The surface that the binder covered on its target, an acyl-ACP desaturase from Bacteroidota, was mostly helical, with a hydrophobic patch lying beside charged and polar side chains. The binder was a nanobody, contacting it through framework residues and all three CDR loops.

Target sequence: MGTGSDPYRSFVYTSFQELATNVSHRRVASLSKKSGNHLLAKMCGLVAADEARHANAYKHFVTRIFELDPSEMMLAFEDMMKRKIVMPAHFLRESGMKISELWAHFSDAAQRCMVYTTQDYIDILISLIKEWGIEEISGLNNEAEKARDYLMNLPQRLQRLSERIKIPEKQYEFKWLSV

Starting nanobody: DVQLVESGGGLVQAGGSLRVSCAASGRTSLIRAQGWFRQAPGKEREFVAAIALFTHSTYYADSVKGRFTISRDSAKNTVYLQMNSLKPEDTAVYYCAALKRDPGGGGTSFGLKIYWGQGTQVTVSS

This is the structural model for those sequences.
Amino acid sequence: MGTGSDPYRSFVYTSFQELATNVSHRRVASLSKKSGNHLLAKMCGLVAADEARHANAYKHFVTRIFELDPSEMMLAFEDMMKRKIVMPAHFLRESGMKISELWAHFSDAAQRCMVYTTQDYIDILISLIKEWGIEEISGLNNEAEKARDYLMNLPQRLQRLSERIKIPEKQYEFKWLSV
Amino acid sequence: DVQLVESGGGLVQAGGSLRVSCAASGRTSLIRAQGWFRQAPGKEREFVAAIALFTHSTYYADSVKGRFTISRDSAKNTVYLQMNSLKPEDTAVYYCAALKRDPGGGGTSFGLKIYWGQGTQVTVSS
């Protein structure tokens, strides 16, 4: 089954991505408002609200799939987390993965500005594990039981990693917010 | 990068209707929302309406709810604002806006930026 056309994997990705962009846009909206860029704050706030509604729809779809096809949905969730979807660049560097210059620049700036951080990544993962009731899902085959174990332990592993990784220090300029 | 061109402004009597449009061209692939702001003489630019490109959800300022309708033709990359029951208070330059993320943008905005059209005048006479 190809990952590009697999709706289970796509729903996990979309759920996570929409939650991540919701966090990011809410924070840009807040920073924009504080700096007097009220027009940007308004537009980012509208988009953030839209992303929250969209994320809720996809989370609901996944909940239904866990009810109907629990083993395959669990495997899809595990696979997407192993693919490190939406993972901040400094976590990716720790894994030895090559990172595009665009994602590295984007993700590092987000971390430094507190717009999308490693803690946010971990918090989104925790929220999805809780929302989908991963611990309580029944009817899993042996492979899916192992996937659940991986997923249930992943937040703690990532939290320990985040405590060891030094965050790059940089002085921030709020040029875009002062317009 | 992205260019926004408004059209359809003009003079209309109170109670009348007018439709303005905004065509987007150039690098449109990362636009998250399109919409309209307006600016009356001596006042700050204010939000009027927006449409989110992914969900097609629409948003309106309280002052225009029930009178204005925003819509989008995705094939033409064009956003429309239908303005009904116009009031003299609606007199302003109407600016098309697009919220877009530029990949090279740094700092606290994440490359998020509003791109503006040049504006189209709407005048509502008593």
């Amino acid at each position: 089954m190809g990952t590009g056309s697999d709706p289970y994997r796509s729903f996990v990705y979309t759920s996570f991505q929409e939650l991540a962009t919701n966090v990011s846009h809410r924070r840009v909206a807040s920073l924009s408002k504080k700096s007097g860029n009220h027009l940007l704050a308004k537009m980012c706030g509208l988009v953030a609200a839209d992303e929250a509604r969209h994320a809720n729809a996809y989370k609901h779809f996944v909940t239904r799939i866990f009810e109907l096809d629990p083993s395959e949905m669990m495997l899809a969730f595990e696979d997407m987390m192993k693919r490190k979807i939406v993972m901040p660049a400094h976590f990716l560097r720790e894994s030895g993965m090559k990172i595009s210059e665009l994602w590295a620049h984007f993700s590092d700036a987000a971390q430094r500005c507190m717009v999308y951080t490693t803690q946010d990544y971990i918090d989104i993962l925790i929220s999805l594990i809780k929302e989908w009731g991963i611990e309580e899902i029944s009817g899993l085959n042996n492979e899916a039981e192992k996937a659940r174990d991986y997923l249930m332990n992943l937040p703690q592993r990532l939290q320990r990693l985040s405590e060891r990784i030094k965050i790059p220090e940089k002085q921030y300029e709020f040029k875009w917010l002062s317009v | 990068d992205v260019q926004l061109v408004e059209s359809g402004g003009g003079l209309v009597q109170a109670g009348g209707s007018l439709r303005v449009s905004c065509a987007a061209s150039g690098r449109t692939s990362l636009i998250r929302a399109q919409g309209w702001f307006r600016q009356a003489p001596g006042k700050e630019r204010e939000f009027v309406a927006a449409i989110a490109l992914f969900t097609h959800s629409t948003y309106y300022a309280d002052s225009v709810k029930g009178r204005f309708t925003i819509s989008r033709d995705s094939a033409k990359n064009t956003v429309y604002l239908q303005m009904n029951s116009l009031k003299p208070e609606d007199t302003a330059v109407y600016y098309c806006a697009a919220l877009k993320r530029d990949p090279g943008g740094g700092g606290t905005s994440f490359g998020l930026k509003i791109y503006w059209g040049q504006g189209t005048q709407v005048t509502v006479s008593s």

Numbering ran sequentially along each chain, without an antibody scheme. Structures were computed, not measured, and each edit's effect was inferred from a prediction model's assessment of the interface. Every step edited the reference, the best design up to that point, initially the starting nanobody.

## Step 1: Y59P+G105N

Binder Y59, in CDR2, packed against target L46 and hydrogen-bonded to D50 and R53. Binder G105, in CDR3, only grazed target H105.

As a result of Y59P+G105N, predicted affinity fell sharply. No reliable binding arrangement emerged. Proline restricts the backbone and glycine frees it, so either edit may have disturbed its loop.

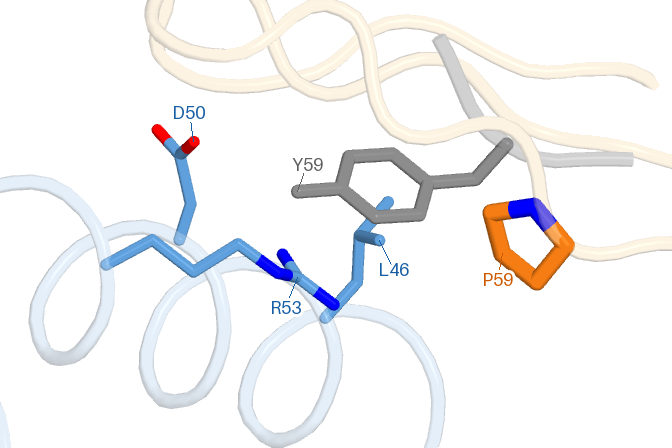
Y59P beside target L46, D50 and R53, with the old side chain gray, the new one orange and target residues blue. Here and below, any dashes link polar atoms that lie close in one sampled model; the text goes by what most predictions agree on, which may be fewer bonds.

## Step 2: S57Y+F110S

Binder S57, in CDR2, hydrogen-bonded to target D50. Binder F110, in CDR3, rested on target F106, A109, A110 and V115.

On this target, the pair was predicted to be a severe impairment. The model could not place the binder with confidence. Tyrosine may have crowded a small polar site, while serine offered little to nonpolar neighbors.

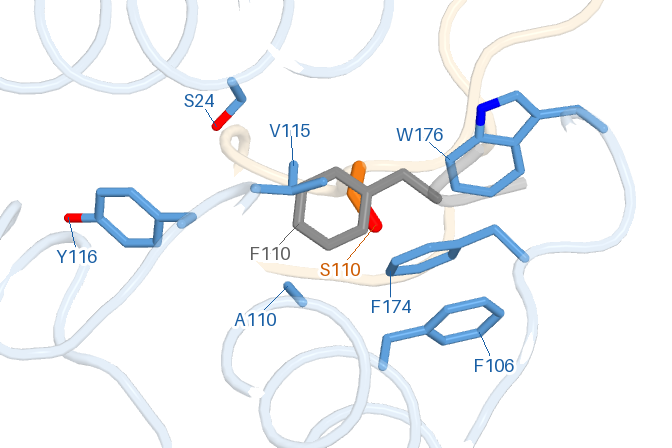
F110S with surrounding target residues, including F106, A110 and V115.

## Step 3: S57A+Y59G

Binder S57 and Y59 both hydrogen-bonded to target D50, and Y59 also reached L46 and R53.

The S57A+Y59G variant lost much of its predicted affinity. Its placement was uncertain. Removing both hydroxyls plausibly left the target's carboxylate short of partners, and glycine could not cover the leucine.

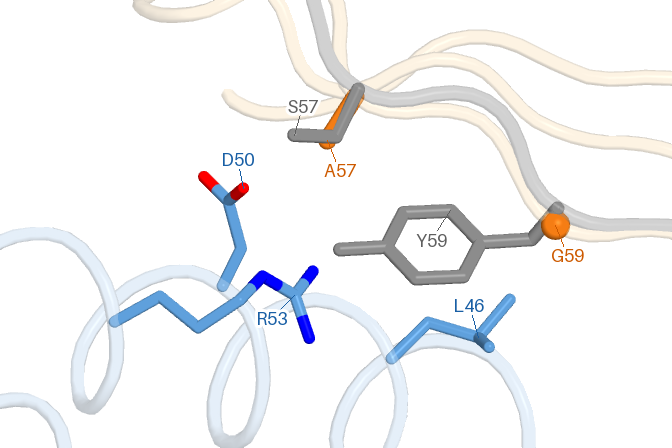
S57A+Y59G, laid onto the earlier design's pose, near target L46, D50 and R53.

## Step 4: T55W

Binder T55, in CDR2, hydrogen-bonded to target D50 and packed against D50 and H54.

The model suggested that T55W left affinity higher than before, and it became the reference. Tryptophan kept that packing, extended to target Y58 and hydrogen-bonded to E18. The binder shifted, losing its R32 salt bridge to target E51 and its R101 bond to target H25. The indole's broad face and NH donor probably outweighed these losses.

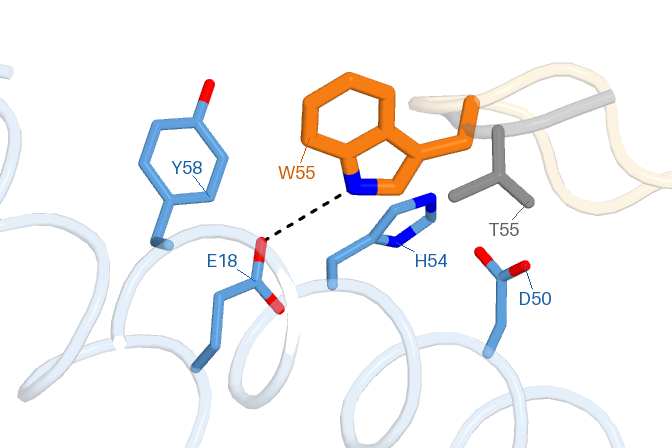
T55W among target E18, D50, H54 and Y58.

## Step 5: L99R+S109T

In CDR3, binder L99 lay against target M43 and C44, while binder S109 brushed target V28, S32 and L40.

The predicted outcome was a large loss of affinity. Arginine contacted target L40, M43, C44 and V47, and threonine met S24 and H25. In the shifted complex, binder R32 gained salt bridges, but W55 lost target E18 and Y58, and S57 lost D50. Placing a charge in a hydrophobic patch was a plausible cause, though it was not tested alone.

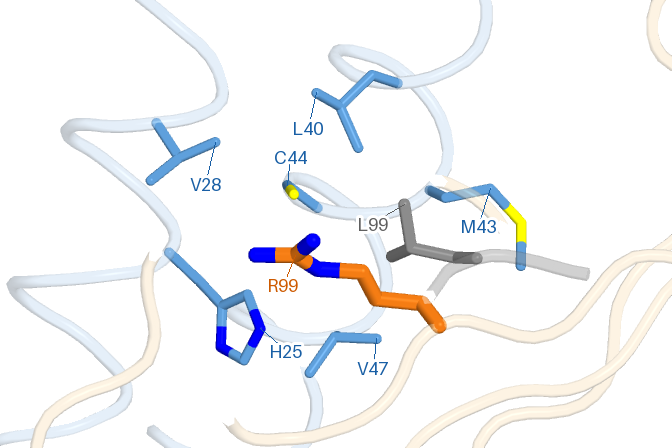
L99R near target L40, M43, C44 and V47.

## Step 6: Y59M

Binder Y59 again supplied packing on target L46 and hydrogen bonds to D50 and R53.

As a result of Y59M, computed affinity dropped steeply. No dependable pose was found. Methionine lacks the hydroxyl, whose bonds this particular reference may have needed.

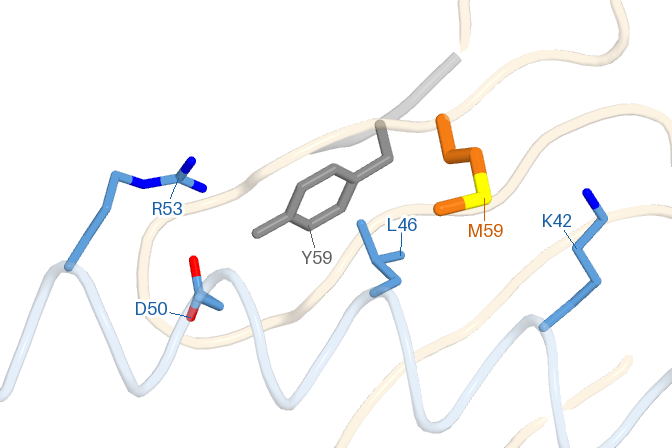
Y59M beside target K42, L46, D50 and R53.

## Step 7: S57Y+R101N

Binder S57 bonded to target D50, whereas binder R101, in CDR3, now had no consistent partner.

The model rated this pair a major impairment. It settled on no trustworthy arrangement. Since R101 had little contact to lose, crowding by tyrosine seemed the likelier explanation, although neither edit was isolated.

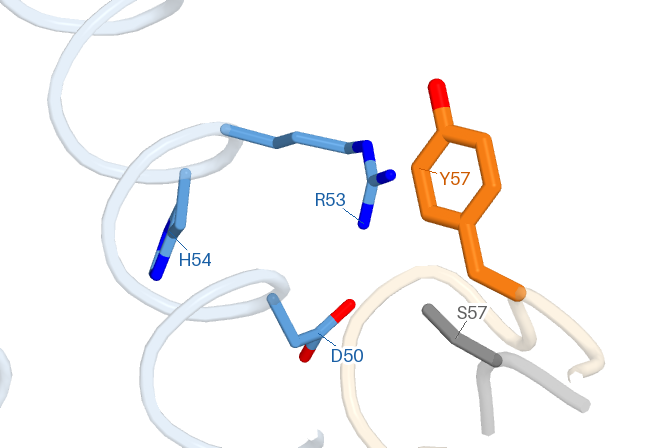
S57Y next to target D50, R53 and H54.

## Step 8: I114H

Binder I114, in CDR3, nestled against target L39, L40 and M43.

The I114H variant was predicted to lose a great deal of affinity. The model could not seat it convincingly. A flat, polar imidazole was probably a poor substitute for a branched hydrocarbon among these greasy side chains.

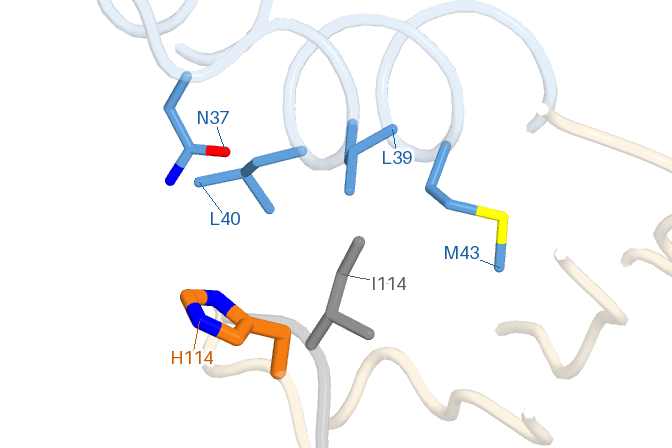
I114H, laid onto the earlier design's pose, near target L39, L40 and M43.

## Step 9: A52T+R101Y

Binder A52, in CDR2, packed against target D50, and binder R101 still lacked a steady contact.

The model suggested that A52T+R101Y raised affinity, and both edits joined T55W in the reference. With the binder repositioned, threonine added a hydrogen bond to target D50, while tyrosine bonded to target H25 and packed on C113. Either the extra hydroxyl at the carboxylate or the newly anchored ring could have explained the gain.

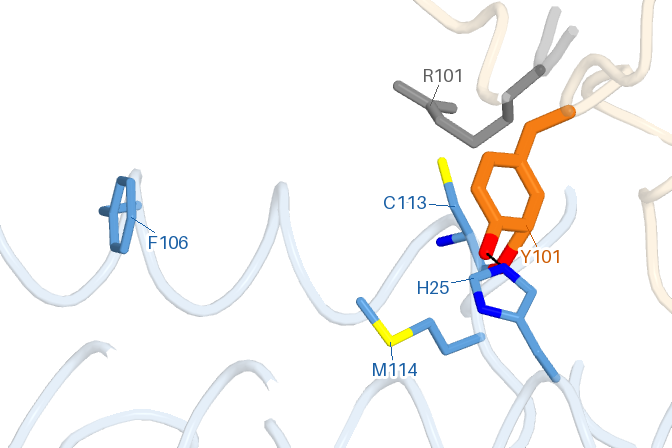
R101Y among target H25, F106, C113 and M114.

## Step 10: L30D+S57W+L112N

Binder L30, in CDR1, made no lasting contact. Binder S57 now bonded to target D50 and R53, and binder L112, in CDR3, packed on target V28 and C44.

The prediction was a large loss of affinity. Aspartate remained unengaged, tryptophan leaned on target R53 without serine's bonds, and asparagine bonded to H25 and kept C44 but left V28. The binder moved, and its W55 lost target E18 and Y58. Bulk at 57 or polarity at 112 may have dislodged it.

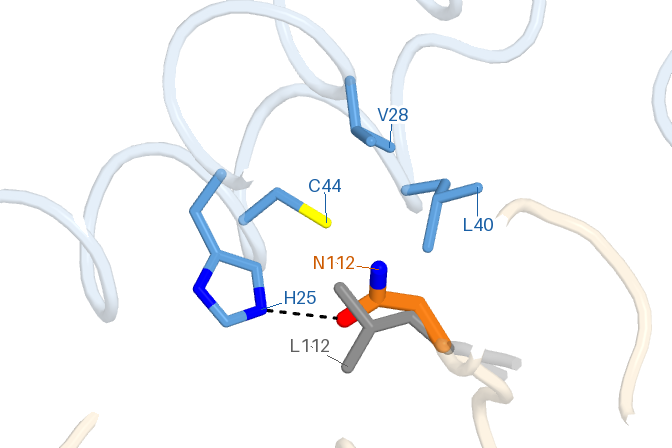
L112N near target H25, V28, L40 and C44, with the old binder laid onto the new pose.

## Step 11: F110W

In the current reference, binder F110 packed only against target V115.

After F110W, predicted affinity held about level, and the reference stood. Tryptophan lay against target H105 and F106 instead, apparently exchanging one modest contact area for another.

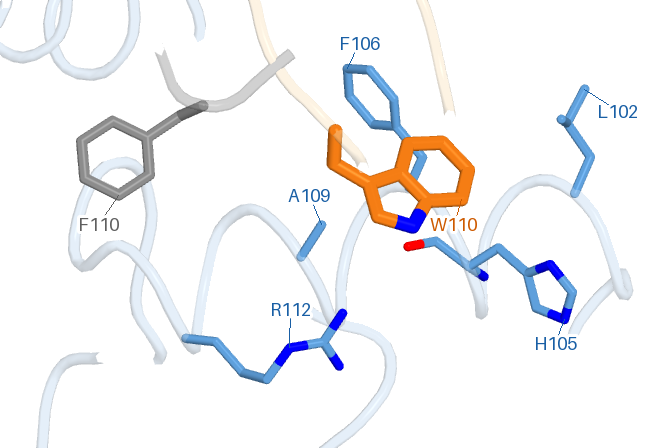
F110W near target H105, F106 and A109, with the old binder laid onto the new pose.

## Step 12: Y59M

Binder Y59 now packed against target L46 and D50 and hydrogen-bonded to D50.

This time Y59M was a probable wash in predicted affinity, and it was not retained. Methionine kept only target L46, and a shift cost binder S57 its bond to R53 and binder Y101 its bond to H25. The contrast with step 6 suggested that T52 or Y101 had made the tyrosine dispensable, perhaps because T52 also bonded to target D50.

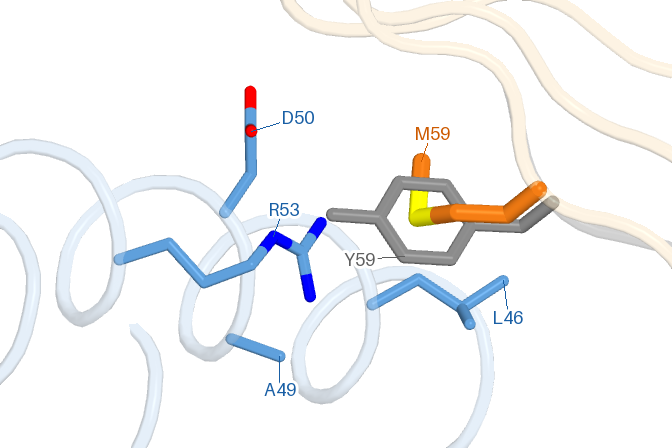
Y59M beside target L46, A49, D50 and R53.

## Step 13: W55T

Binder W55 spanned target T14, E18, D50, H54 and Y58, with a hydrogen bond to E18.

The W55T variant lost predicted affinity. Threonine restored its bond to target D50 but packed only on D50 and H54. The reversal supported the reading of step 4, that the indole's reach was worth more than this bond.

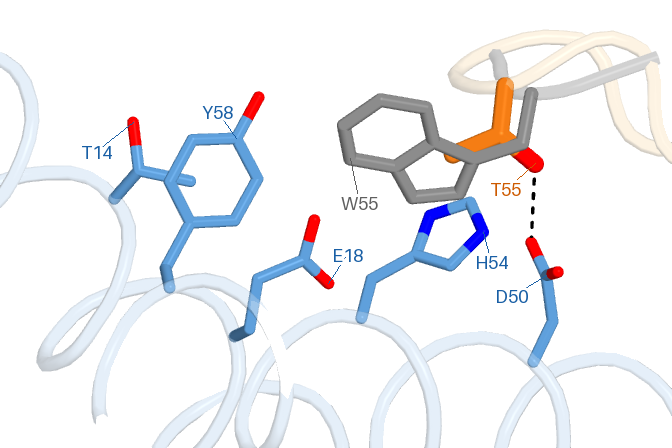
W55T among target T14, E18, D50, H54 and Y58.

## Step 14: W55T+Y101L+F110Y

Binder W55 covered the target surface around E18 and Y58. Binder Y101 bonded to target H25 and touched C113, and binder F110 touched target V115.

The model suggested that these edits left affinity far lower than before. Threonine again reached only target D50 and H54, leucine moved to F106, and the new tyrosine met V28, C113, V115 and L177. Binder Y59 lost its bond to D50. The drop exceeded that of W55T alone, implicating one or both CDR3 edits.

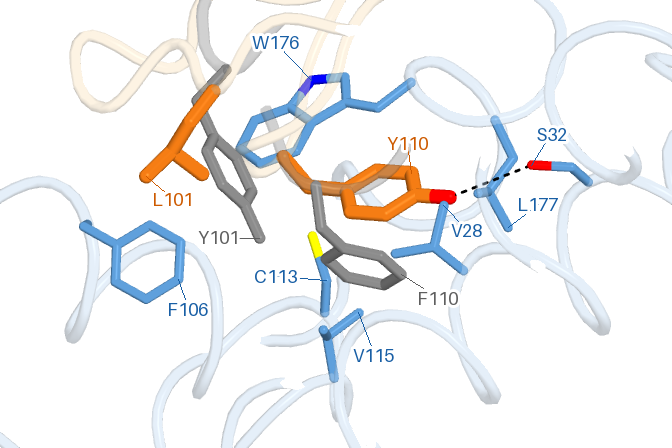
Y101L+F110Y near target V28, F106, C113, V115 and L177, with the old binder laid onto the new pose.

## Step 15: F54H+W55S+G104Y

In CDR2, binder F54 skimmed target E18, where its neighbor W55 bonded and packed extensively. Binder G104, in CDR3, had no stable contact.

The predicted outcome was a loss of affinity. The new histidine made only glancing contacts, serine bonded to target D50 and packed on target H54, and tyrosine met target H105. Binder Y59 again lost its D50 bond. Given step 13, removal of the indole probably contributed.

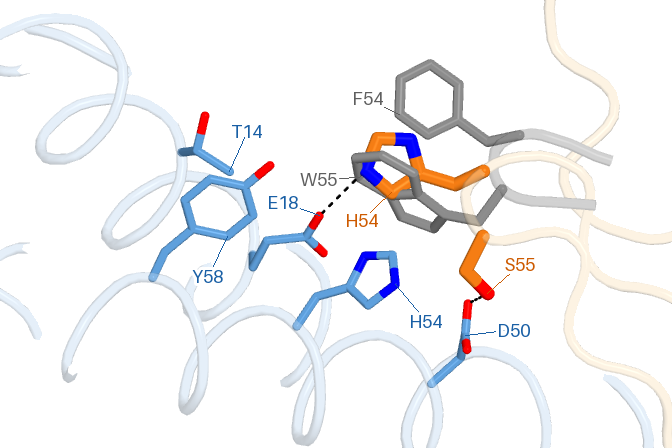
F54H+W55S near target E18, D50, H54 and Y58.

## Step 16: A33L+Y59M+F110W

Binder A33, in CDR1, scarcely reached target M43 and V47. Binder Y59 contacted target L46 and D50, and binder F110 lay on target V115.

As a result of these edits, predicted affinity increased, and all three were kept. Leucine packed on target M43 and V47, and methionine on L46. In the shifted complex, tryptophan settled against target V28, L31, S32 and V115, its backbone hydrogen-bonding to that of M114. Y59M and F110W had each been neutral alone, so the gain may have come from leucine filling a hydrophobic gap or from the edits acting together.

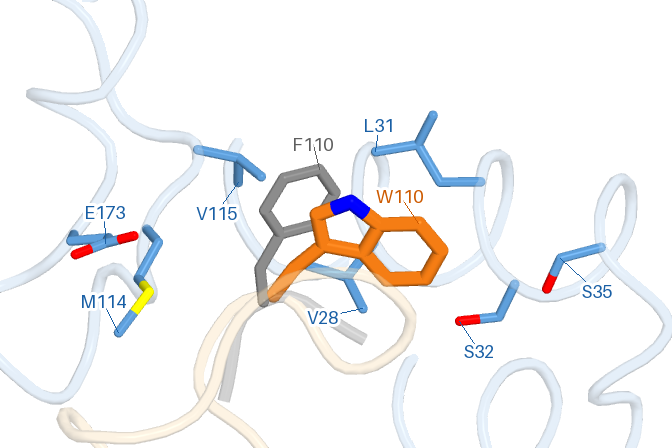
F110W among target V28, L31, S32, M114 and V115.

## The resulting design

The best design carried A33L+A52T+T55W+Y59M+R101Y+F110W. Its modelled interface was confident, and its predicted affinity far exceeded that of the starting nanobody.

Final sequence: DVQLVESGGGLVQAGGSLRVSCAASGRTSLIRLQGWFRQAPGKEREFVAAITLFWHSTMYADSVKGRFTISRDSAKNTVYLQMNSLKPEDTAVYYCAALKYDPGGGGTSWGLKIYWGQGTQVTVSS

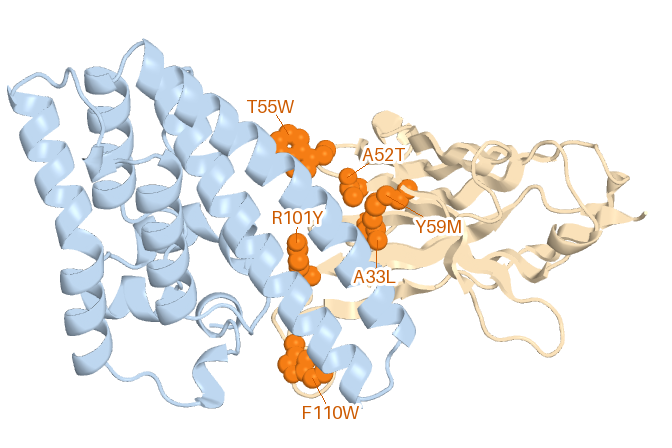
The whole final complex, with the target pale blue, the binder pale orange and side chains that differ from the start as orange spheres.

The predictions favored nonpolar cover for the target's L39, L40, M43, L46 and V47, supplied by binder L33, M59, L99 and I114 and framework F37, F47 and W116. Around target D50 they favored small hydroxyl side chains, binder T52 and S57. Tryptophan at binder 55, reaching target E18 and Y58, had the clearest support, having been tested alone in both directions. With less direct evidence, they favored binder Y101 at target H25 and C113, an aromatic ring at 110 near target V115, and leucine at 112 against target V28.

The predictions argued against shrinking binder 55 or putting histidine at 114. In combined edits, they also disfavored bulk at 57, charge at 99, polar replacements at 112, and proline or glycine at 59, where even methionine was tolerated only once T52 and Y101 were in place.